The target was a cupin domain-containing protein from Phyllobacteriaceae, possibly a single domain of it: MPMILSRSDQKPSPGGTVLFEGGEHGAPVSLFLIDTAKGEGPGLHRHPYPEMWVIHEGAARFVVGDDEHIAGPGDLVLVEACIWHGFKSIGDVRLKATCIHSNGCVIQEFKANLQD

The starting binder was a nanobody (VHH) of 121 residues: QVQLQESGGGLVQAGGSLRLSCAASGRPISGYAMGWFRQAPGKEREFVAAISWSGRITNYADSVKGRFTISRDNAKNTVYLQMNSLKPEDTAVYYCAADQLSPYSEDYDYWGQGTQVTVSS

This is the structural model for those sequences.
Amino acid sequence: MPMILSRSDQKPSPGGTVLFEGGEHGAPVSLFLIDTAKGEGPGLHRHPYPEMWVIHEGAARFVVGDDEHIAGPGDLVLVEACIWHGFKSIGDVRLKATCIHSNGCVIQEFKANLQD
Amino acid sequence: QVQLQESGGGLVQAGGSLRLSCAASGRPISGYAMGWFRQAPGKEREFVAAISWSGRITNYADSVKGRFTISRDNAKNTVYLQMNSLKPEDTAVYYCAADQLSPYSEDYDYWGQGTQVTVSS
């Protein structure tokens, strides 16, 4: 039987995003199911692996290094390993996207110190 | 929870220079874009200058280009605005702001309390 994690069993963050770490199930990838209100998004962070996005709804302003790009529905975004990046939802509707991390668990470092 | 405190404001004659400082506490500014805004009496707050997290990208309002320079010193957790060739229309309360992502943000995340700059003719 395949593993099916029904939407009702998923555990979104307070902002609405769901994390699924495939490593617990033998898969070499992890997913963020992005659901982000206008004006929201993380600050600069990085991973020791690349990540890829599929934008489904809304629009995001991505910062990758010093470059900024806007992505909308149907766009694919690739962020290379070790590059500081972040995004912000900028569209009139919520940003809905799938962010794929090429690792079974999430490893990330935020440029702003999170320990307070 | 970045806290921002501006200093260096005051009274200066037209044509003069002034350097504003913005000291940050709570978190390092190395991860933030930083900006300066100003508000004159009876007017809406307006953008003055911004600098990216890396310091490599700066952006200026047309009214201050060539006269003002934004810079950052991450080791001192401080951002500066060097204001040269000051004009009476530069008179305003100047605010420092920080954004967790972009110097082009329409609404910065954290704001200081402001410092008064008055340019006499």
């Amino acid at each position: 039987m395949p593993m099916i994690l029904s939407r009702s069993d998923q555990k979104p963050s307070p902002g609405g995003t769901v994390l699924f770490e495939g490593g617990e199930h033998g898969a070499p990838v992890s997913l963020f199911l992005i659901d982000t209100a206008k004006g929201e998004g993380p600050g600069l962070h990085r991973h020791p692996y690349p990540e890829m996005w599929v934008i489904h709804e809304g629009a995001a302003r991505f910062v990758v290094g010093d470059d900024e790009h806007i992505a909308g529905p149907g766009d694919l975004v690739l962020v290379e390993a070790c590059i500081w990046h972040g995004f912000k939802s900028i569209g009139d509707v919520r940003l809905k996207a799938t962010c794929i991390h090429s690792n079974g668990c999430v490893i990330q470092e935020f440029k702003a110190n999170l320990q307070d | 929870q970045v806290q921002l405190q501006e200093s260096g404001g005051g009274l200066v004659q037209a044509g003069g220079s002034l350097r504003l400082s913005c000291a940050a506490s709570g978190r390092p500014i190395s991860g933030y874009a930083m900006g300066w805004f100003r508000q004159a009496p009876g007017k809406e707050r307006e953008f003055v200058a911004a600098i990216s997290w890396s310091g490599r990208i700066t952006n200026y309002a047309d009214s201050v280009k060539g006269r003002f320079t934004i810079s950052r010193d991450n080791a001192k957790n401080t951002v500066y605005l060097q204001m040269n060739s000051l004009k009476p229309e530069d008179t305003a309360v100047y605010y420092c702001a920080a954004d967790q992502l972009s110097p082009y943000s329409e609404d910065y995340d954290y704001w200081g309390q402001g410092t008064q700059v008055t340019v006499s003719s």

The site spanned target strand residues R61, V63, E68 and G86 to K88, a helical stretch from K111 to N113, and loop residues including G41 to L44, G65, D66, W84 and D116. The nanobody's CDR1 loop faced the helix, CDR2 lay around target G65 and D66, and CDR3 reached the strands. Residues are numbered sequentially along each chain, not by an antibody scheme, and all swaps were in the binder. Every structure and binding outcome here was computed, and none was measured. Each candidate was built from, and compared with, the best design up to that point, called the parent sequence.

The first candidate, G31W, replaced a CDR1 glycine that only grazed target L44, K111 and A112. Predicted affinity was lower. The variant could not be placed reliably on the target, perhaps because a bulky indole did not fit so close to the helix.

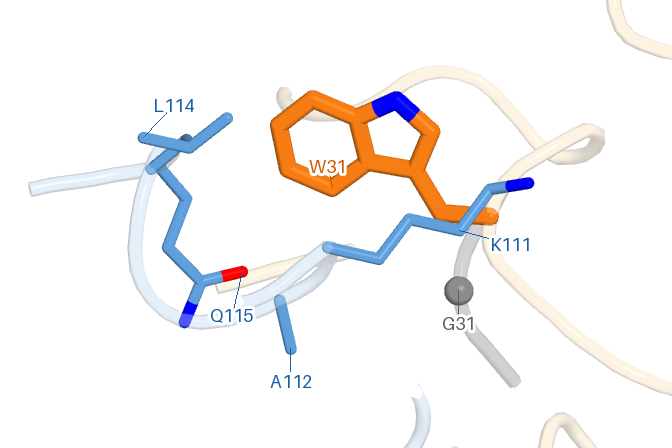
G31W near target K111, A112, L114 and Q115, with the old side chain in gray, the new one in orange and target residues in blue. In every panel, a dashed line is a polar contact in that particular model; only those that persist from model to model count as bonds in the text.

Y32V changed the next residue, whose ring rested against target A112. The swap was computed to be strongly unfavorable. Again no dependable binding pose emerged. A short, branched valine probably could not replace the ring, either against the helix or in supporting the binder's own loops.

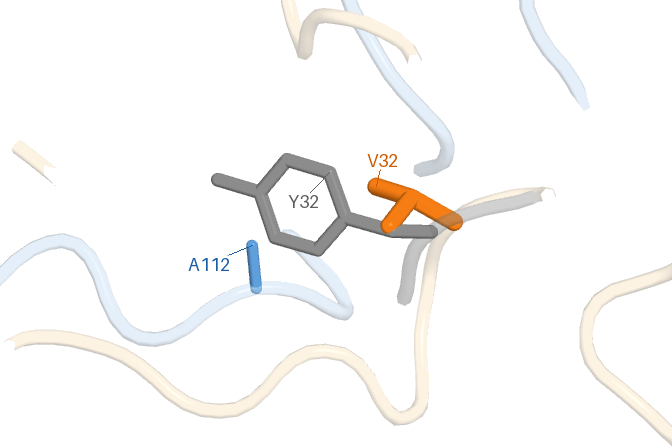
Y32V beside target A112, with the variant laid onto the parent's pose.

Y32F removed only the hydroxyl from that ring against target A112. Predicted binding was essentially unchanged, and the tyrosine was retained. Phenylalanine touched A112 more lightly, but the result suggested that the ring mattered more than its hydroxyl.

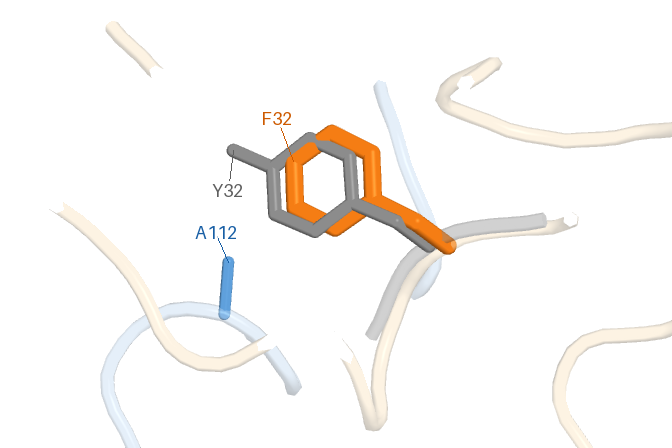
Y32F beside target A112.

G31A added a methyl group to the glycine at the edge of target L44, K111 and A112. This candidate came out far ahead in the prediction and became the parent sequence. Alanine nestled against K111 and A112, while binder P28 gained contact with target A112 and binder L101 with target G43. The methyl likely filled a space too small for tryptophan, and replacing glycine may also have steadied the loop.

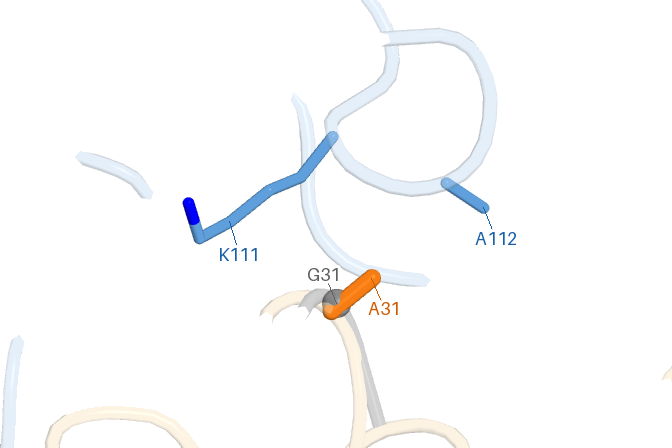
G31A beside target K111 and A112.

Y32W enlarged the ring lying on target A112. Predicted affinity was much lower. Tryptophan made no lasting contact with the target, and the new contacts of binder P28 and L101 disappeared, although binder Q100 gained a hydrogen bond to the backbone of target G41. Taken with the valine and phenylalanine results, this pointed to a position sized for a single six-membered ring.

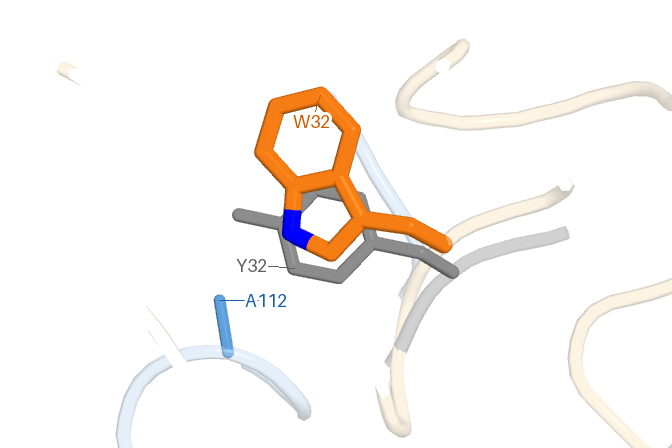
Y32W beside target A112.

R27N replaced a CDR1 arginine that lay against target A112 and hydrogen-bonded to its backbone and to target N113. The prediction showed no appreciable change in binding, so the arginine stayed. Asparagine kept only a faint contact with A112. The lost bonds may have been worth little, as is common where water competes for exposed polar groups.

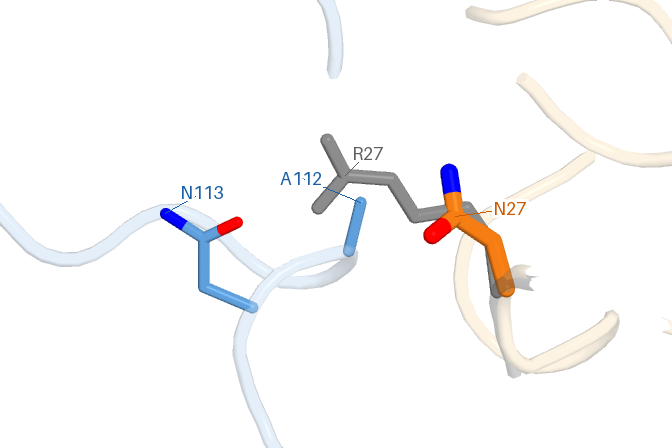
R27N near target A112 and N113.

I57V/P103I combined a swap in CDR2, where isoleucine leaned on target D66, with one in CDR3, where proline skimmed target E68. Predicted binding was improved, and both swaps entered the parent sequence. Each new side chain met its target neighbor only lightly. Elsewhere, binder S105 gained a hydrogen bond to target K88 and binder Q100 one to the backbone of target G41, while binder P28 lost contact with target A112 and binder L101 with target G43 and L44. Removing proline frees a backbone NH and may have let CDR3 settle differently, but neither swap was tested alone, so neither could be credited.

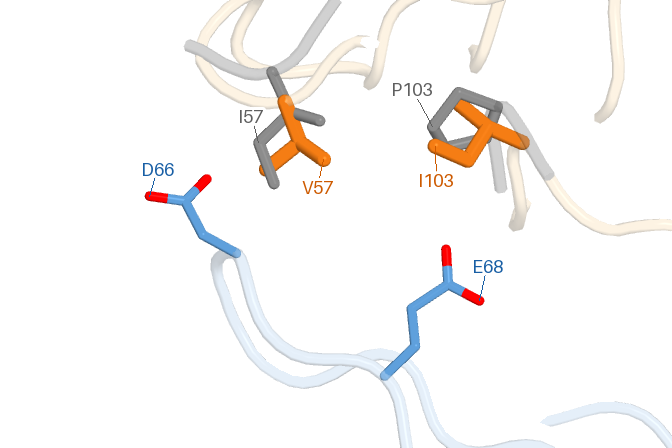
I57V/P103I with target D66 and E68.

V57K put a positive charge in place of the valine at the fringe of target D66. The candidate came out level with the parent in the prediction and was not adopted. Lysine was just as peripheral and formed no salt bridge, suggesting that proximity to an acidic residue was not enough to make the charge useful.

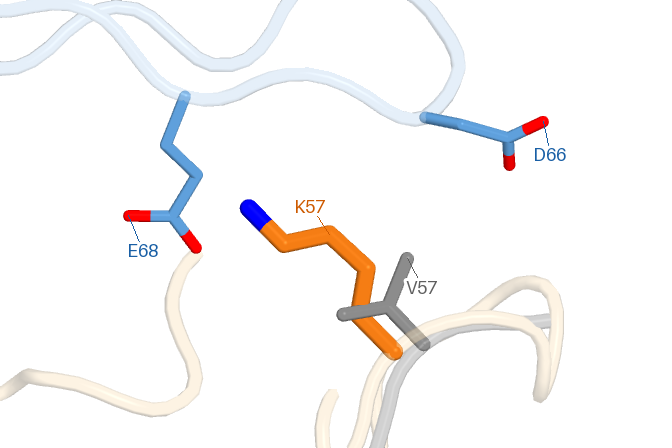
V57K near target D66 and E68.

S52N altered a CDR2 serine that had no persistent contact with the target. Predicted affinity was higher, and the swap was carried forward. Asparagine hydrogen-bonded to target D66, which binder S54 and R56 already engaged. Its slightly longer side chain apparently brought a neutral donor within reach of the carboxylate.

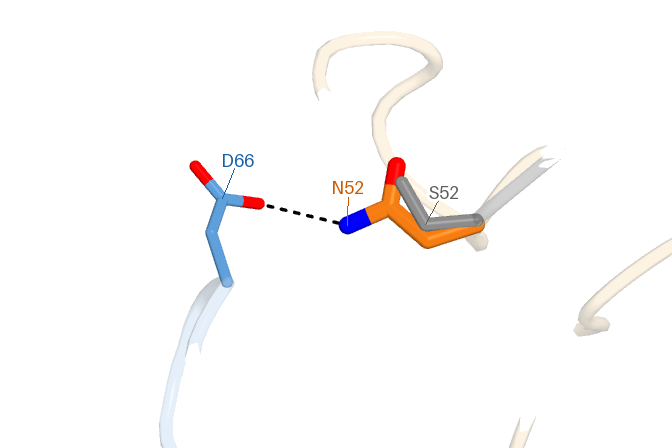
S52N beside target D66.

S54K replaced the serine that hydrogen-bonded to target D66. It was computed to be unfavorable. Lysine lay against D66 with neither a hydrogen bond nor a salt bridge, and a new contact between binder Y104 and target R61 did not compensate. The short hydroxyl was probably better placed than an amine at the end of a long, flexible chain.

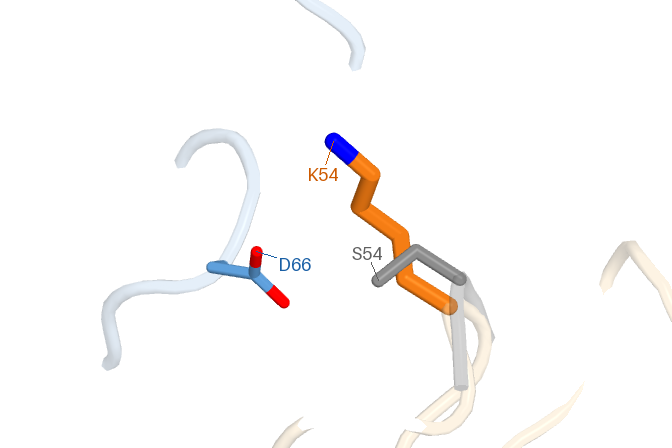
S54K beside target D66.

N52D turned the amide bonded to target D66 into a carboxylate. Predicted binding was sharply reduced. Aspartate made only marginal contact with D66, and a hydrogen bond that the parent made from the backbone of binder I103 to target E68 was lost, although binder L101 gained contact with target K88. Since the two side chains are nearly the same size, the likely causes were loss of the donor and repulsion between neighboring acids.

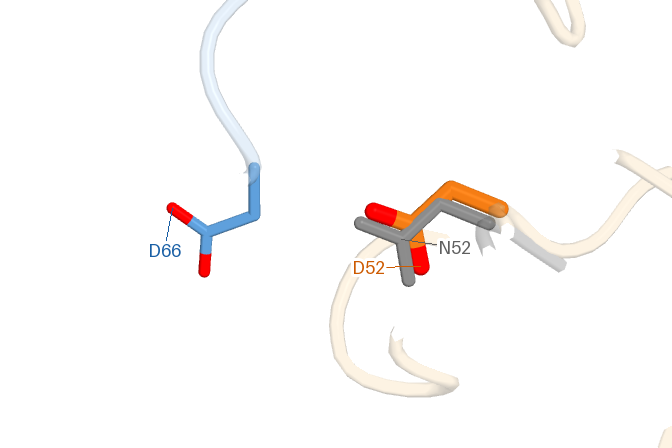
N52D beside target D66.

I103H changed the CDR3 residue whose backbone bonded to target E68. This candidate came out behind in the prediction. The binder shifted on the target, with histidine contacting target T17, F32, P42, W53 and F87, and the bond from binder S105 to target K88 was lost. The new contacts apparently did not make up for leaving the parent's arrangement.

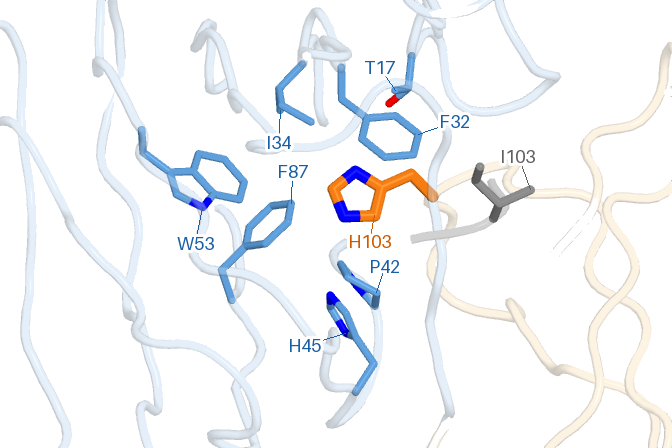
I103H with target T17, F32, I34, P42, H45, W53 and F87, with the old binder laid onto the new pose.

D99E lengthened the CDR3 acid that formed a salt bridge with target K88. Predicted affinity was lower. Glutamate kept the salt bridge, but binder S105 no longer bonded to K88. The extra methylene may have disturbed a geometry that let both binder residues share the lysine.

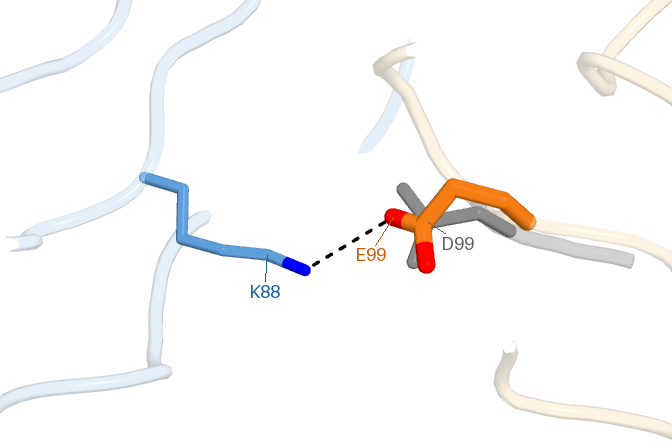
D99E beside target K88.

Y104G removed the CDR3 side chain that rested on target E68. The prediction showed reduced binding. Glycine made a backbone hydrogen bond to E68, but the side-chain contact was gone, as was the bond from binder S105 to target K88. Less surface contact and a more flexible loop could both have contributed.

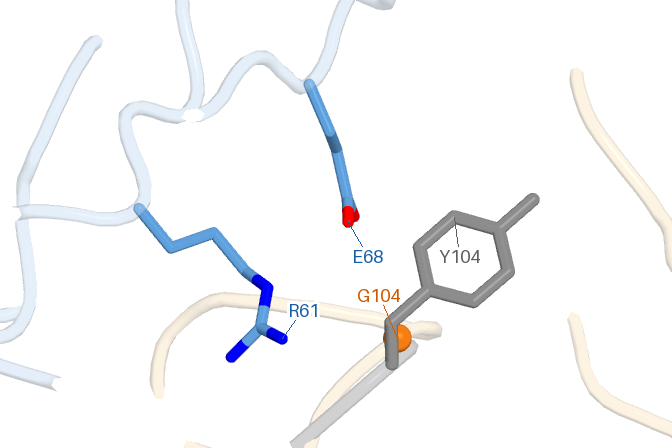
Y104G near target R61 and E68.

W53Y changed the CDR2 tryptophan that sat among target L44, G65, W84 and K111 and hydrogen-bonded to the G65 backbone. The swap was computed to be roughly neutral, and tryptophan was kept. Tyrosine reproduced all these contacts, including the hydrogen bond, so an aromatic ring bearing a donor seemed sufficient.

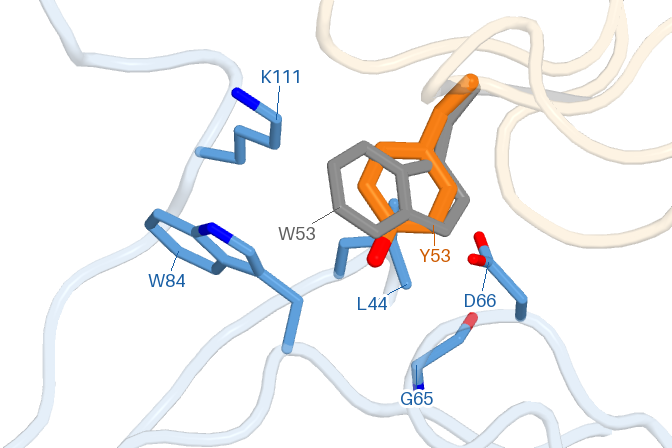
W53Y among target L44, G65, D66, W84 and K111.

S102E/S105W replaced two CDR3 serines, the first hydrogen-bonded to target E68 and the second to target K88. The candidate fell far behind in the prediction. Its position on the target was too uncertain to assign contacts. Glutamate could have been repelled by E68, and tryptophan could have crowded the region around K88, but their effects were not separable.

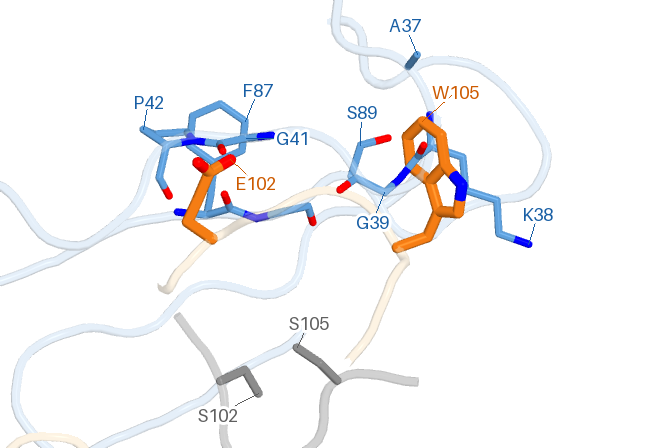
S102E/S105W near target G41, P42, F87 and K88, with the variant laid onto the parent's pose.

N52K put a long, basic side chain in place of the asparagine bonded to target D66. Predicted affinity was much lower. This was despite lysine bonding to the D66 backbone and forming a salt bridge with target E68, and binder L101 gaining contact with target K88. Binder R56 lost its close packing against D66, and the backbone of binder I103 lost its bond to E68. Lysine may have reached too far and displaced E68's existing partner. With the aspartate result, this suggested a preference for a compact, neutral donor.

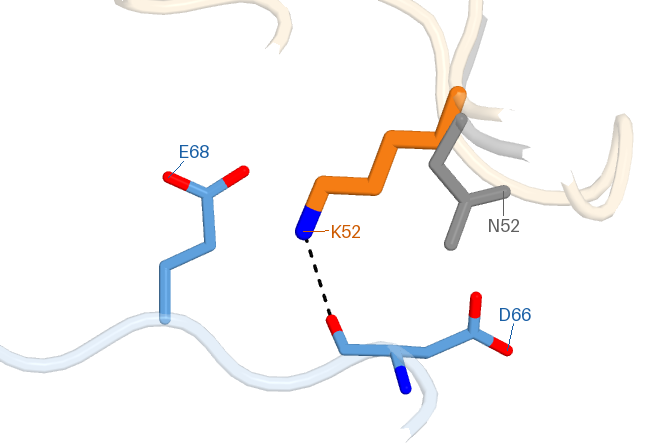
N52K with target D66 and E68.

Y104M exchanged the ring on target E68 for a flexible, nonpolar chain. Predicted binding was about the same, and the parent sequence stood. Methionine lay against target R61 instead. Since glycine had been unfavorable here, the position seemed to need some bulk, though not necessarily a ring.

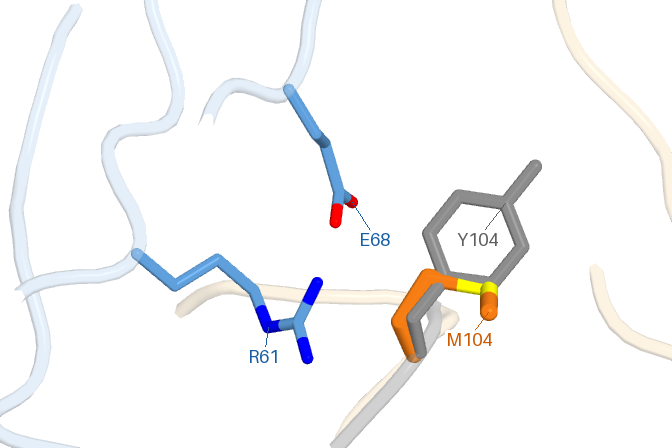
Y104M near target R61 and E68.

R56Y/Y104R replaced both the CDR2 arginine that lay against target D66 in a salt bridge and the tyrosine on target E68. The pair was computed to be unfavorable. Tyrosine at 56 kept contact with D66 but could not form the salt bridge, while arginine at 104 touched target R61 and E68 without forming one. The lost charge pair was a plausible cause, as was placing a positive charge beside R61, and the comparison could not distinguish them.

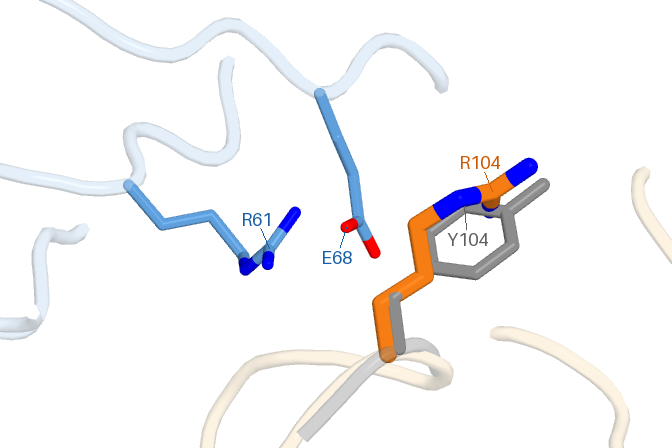
The Y104R swap near target R61 and E68.

The best design overall was G31A/S52N/I57V/P103I, which had a confidently modelled interface and came out far ahead of the starting nanobody in the prediction: QVQLQESGGGLVQAGGSLRLSCAASGRPISAYAMGWFRQAPGKEREFVAAINWSGRVTNYADSVKGRFTISRDNAKNTVYLQMNSLKPEDTAVYYCAADQLSIYSEDYDYWGQGTQVTVSS

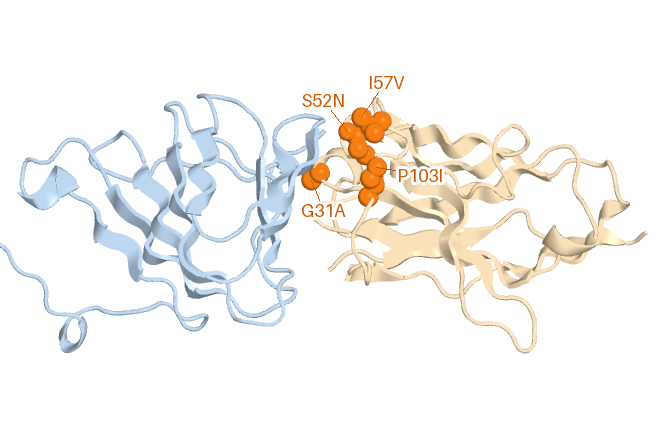
The final complex, with the target in pale blue, the binder in pale orange and the side chains that differ from the start as orange spheres.

Overall, the predictions favored a close fit at the target's helix. Against target K111 and A112, they favored alanine at binder position 31, the largest single step forward, and tyrosine or phenylalanine at 32. Tryptophan was unfavorable at both positions, as was valine at 32. Binder P28 and S30 also met target D116 in the final model, but were never varied. The patch formed by target L44, G65, W84 and K111 accepted either tryptophan or tyrosine at binder position 53.

At target D66, the predictions favored short, neutral donors, binder N52 and S54, alongside the R56 salt bridge, whose own contribution was not isolated. In CDR3, they favored the short acid D99 at target K88 and a sizeable side chain, tyrosine or methionine, at 104. The best design also had binder S102 and the I103 backbone bonded to target E68, and binder S105 bonded to K88. Binder Q100 bonded to the target G41 backbone and binder L101 covered target L44, V63, G86 and F87, though neither was varied. Binder positions 27 and 57 tolerated the substitutions tried.

The swaps to avoid, by these predictions, were a charge of either sign at 52, lysine at 54, glutamate at 99, histidine at 103, glycine at 104, and the pairs S102E/S105W and R56Y/Y104R. Although the site carried several charges, matching them was not enough: the predictions favored side chains of the size and reach needed to add a contact without disturbing neighboring hydrogen bonds.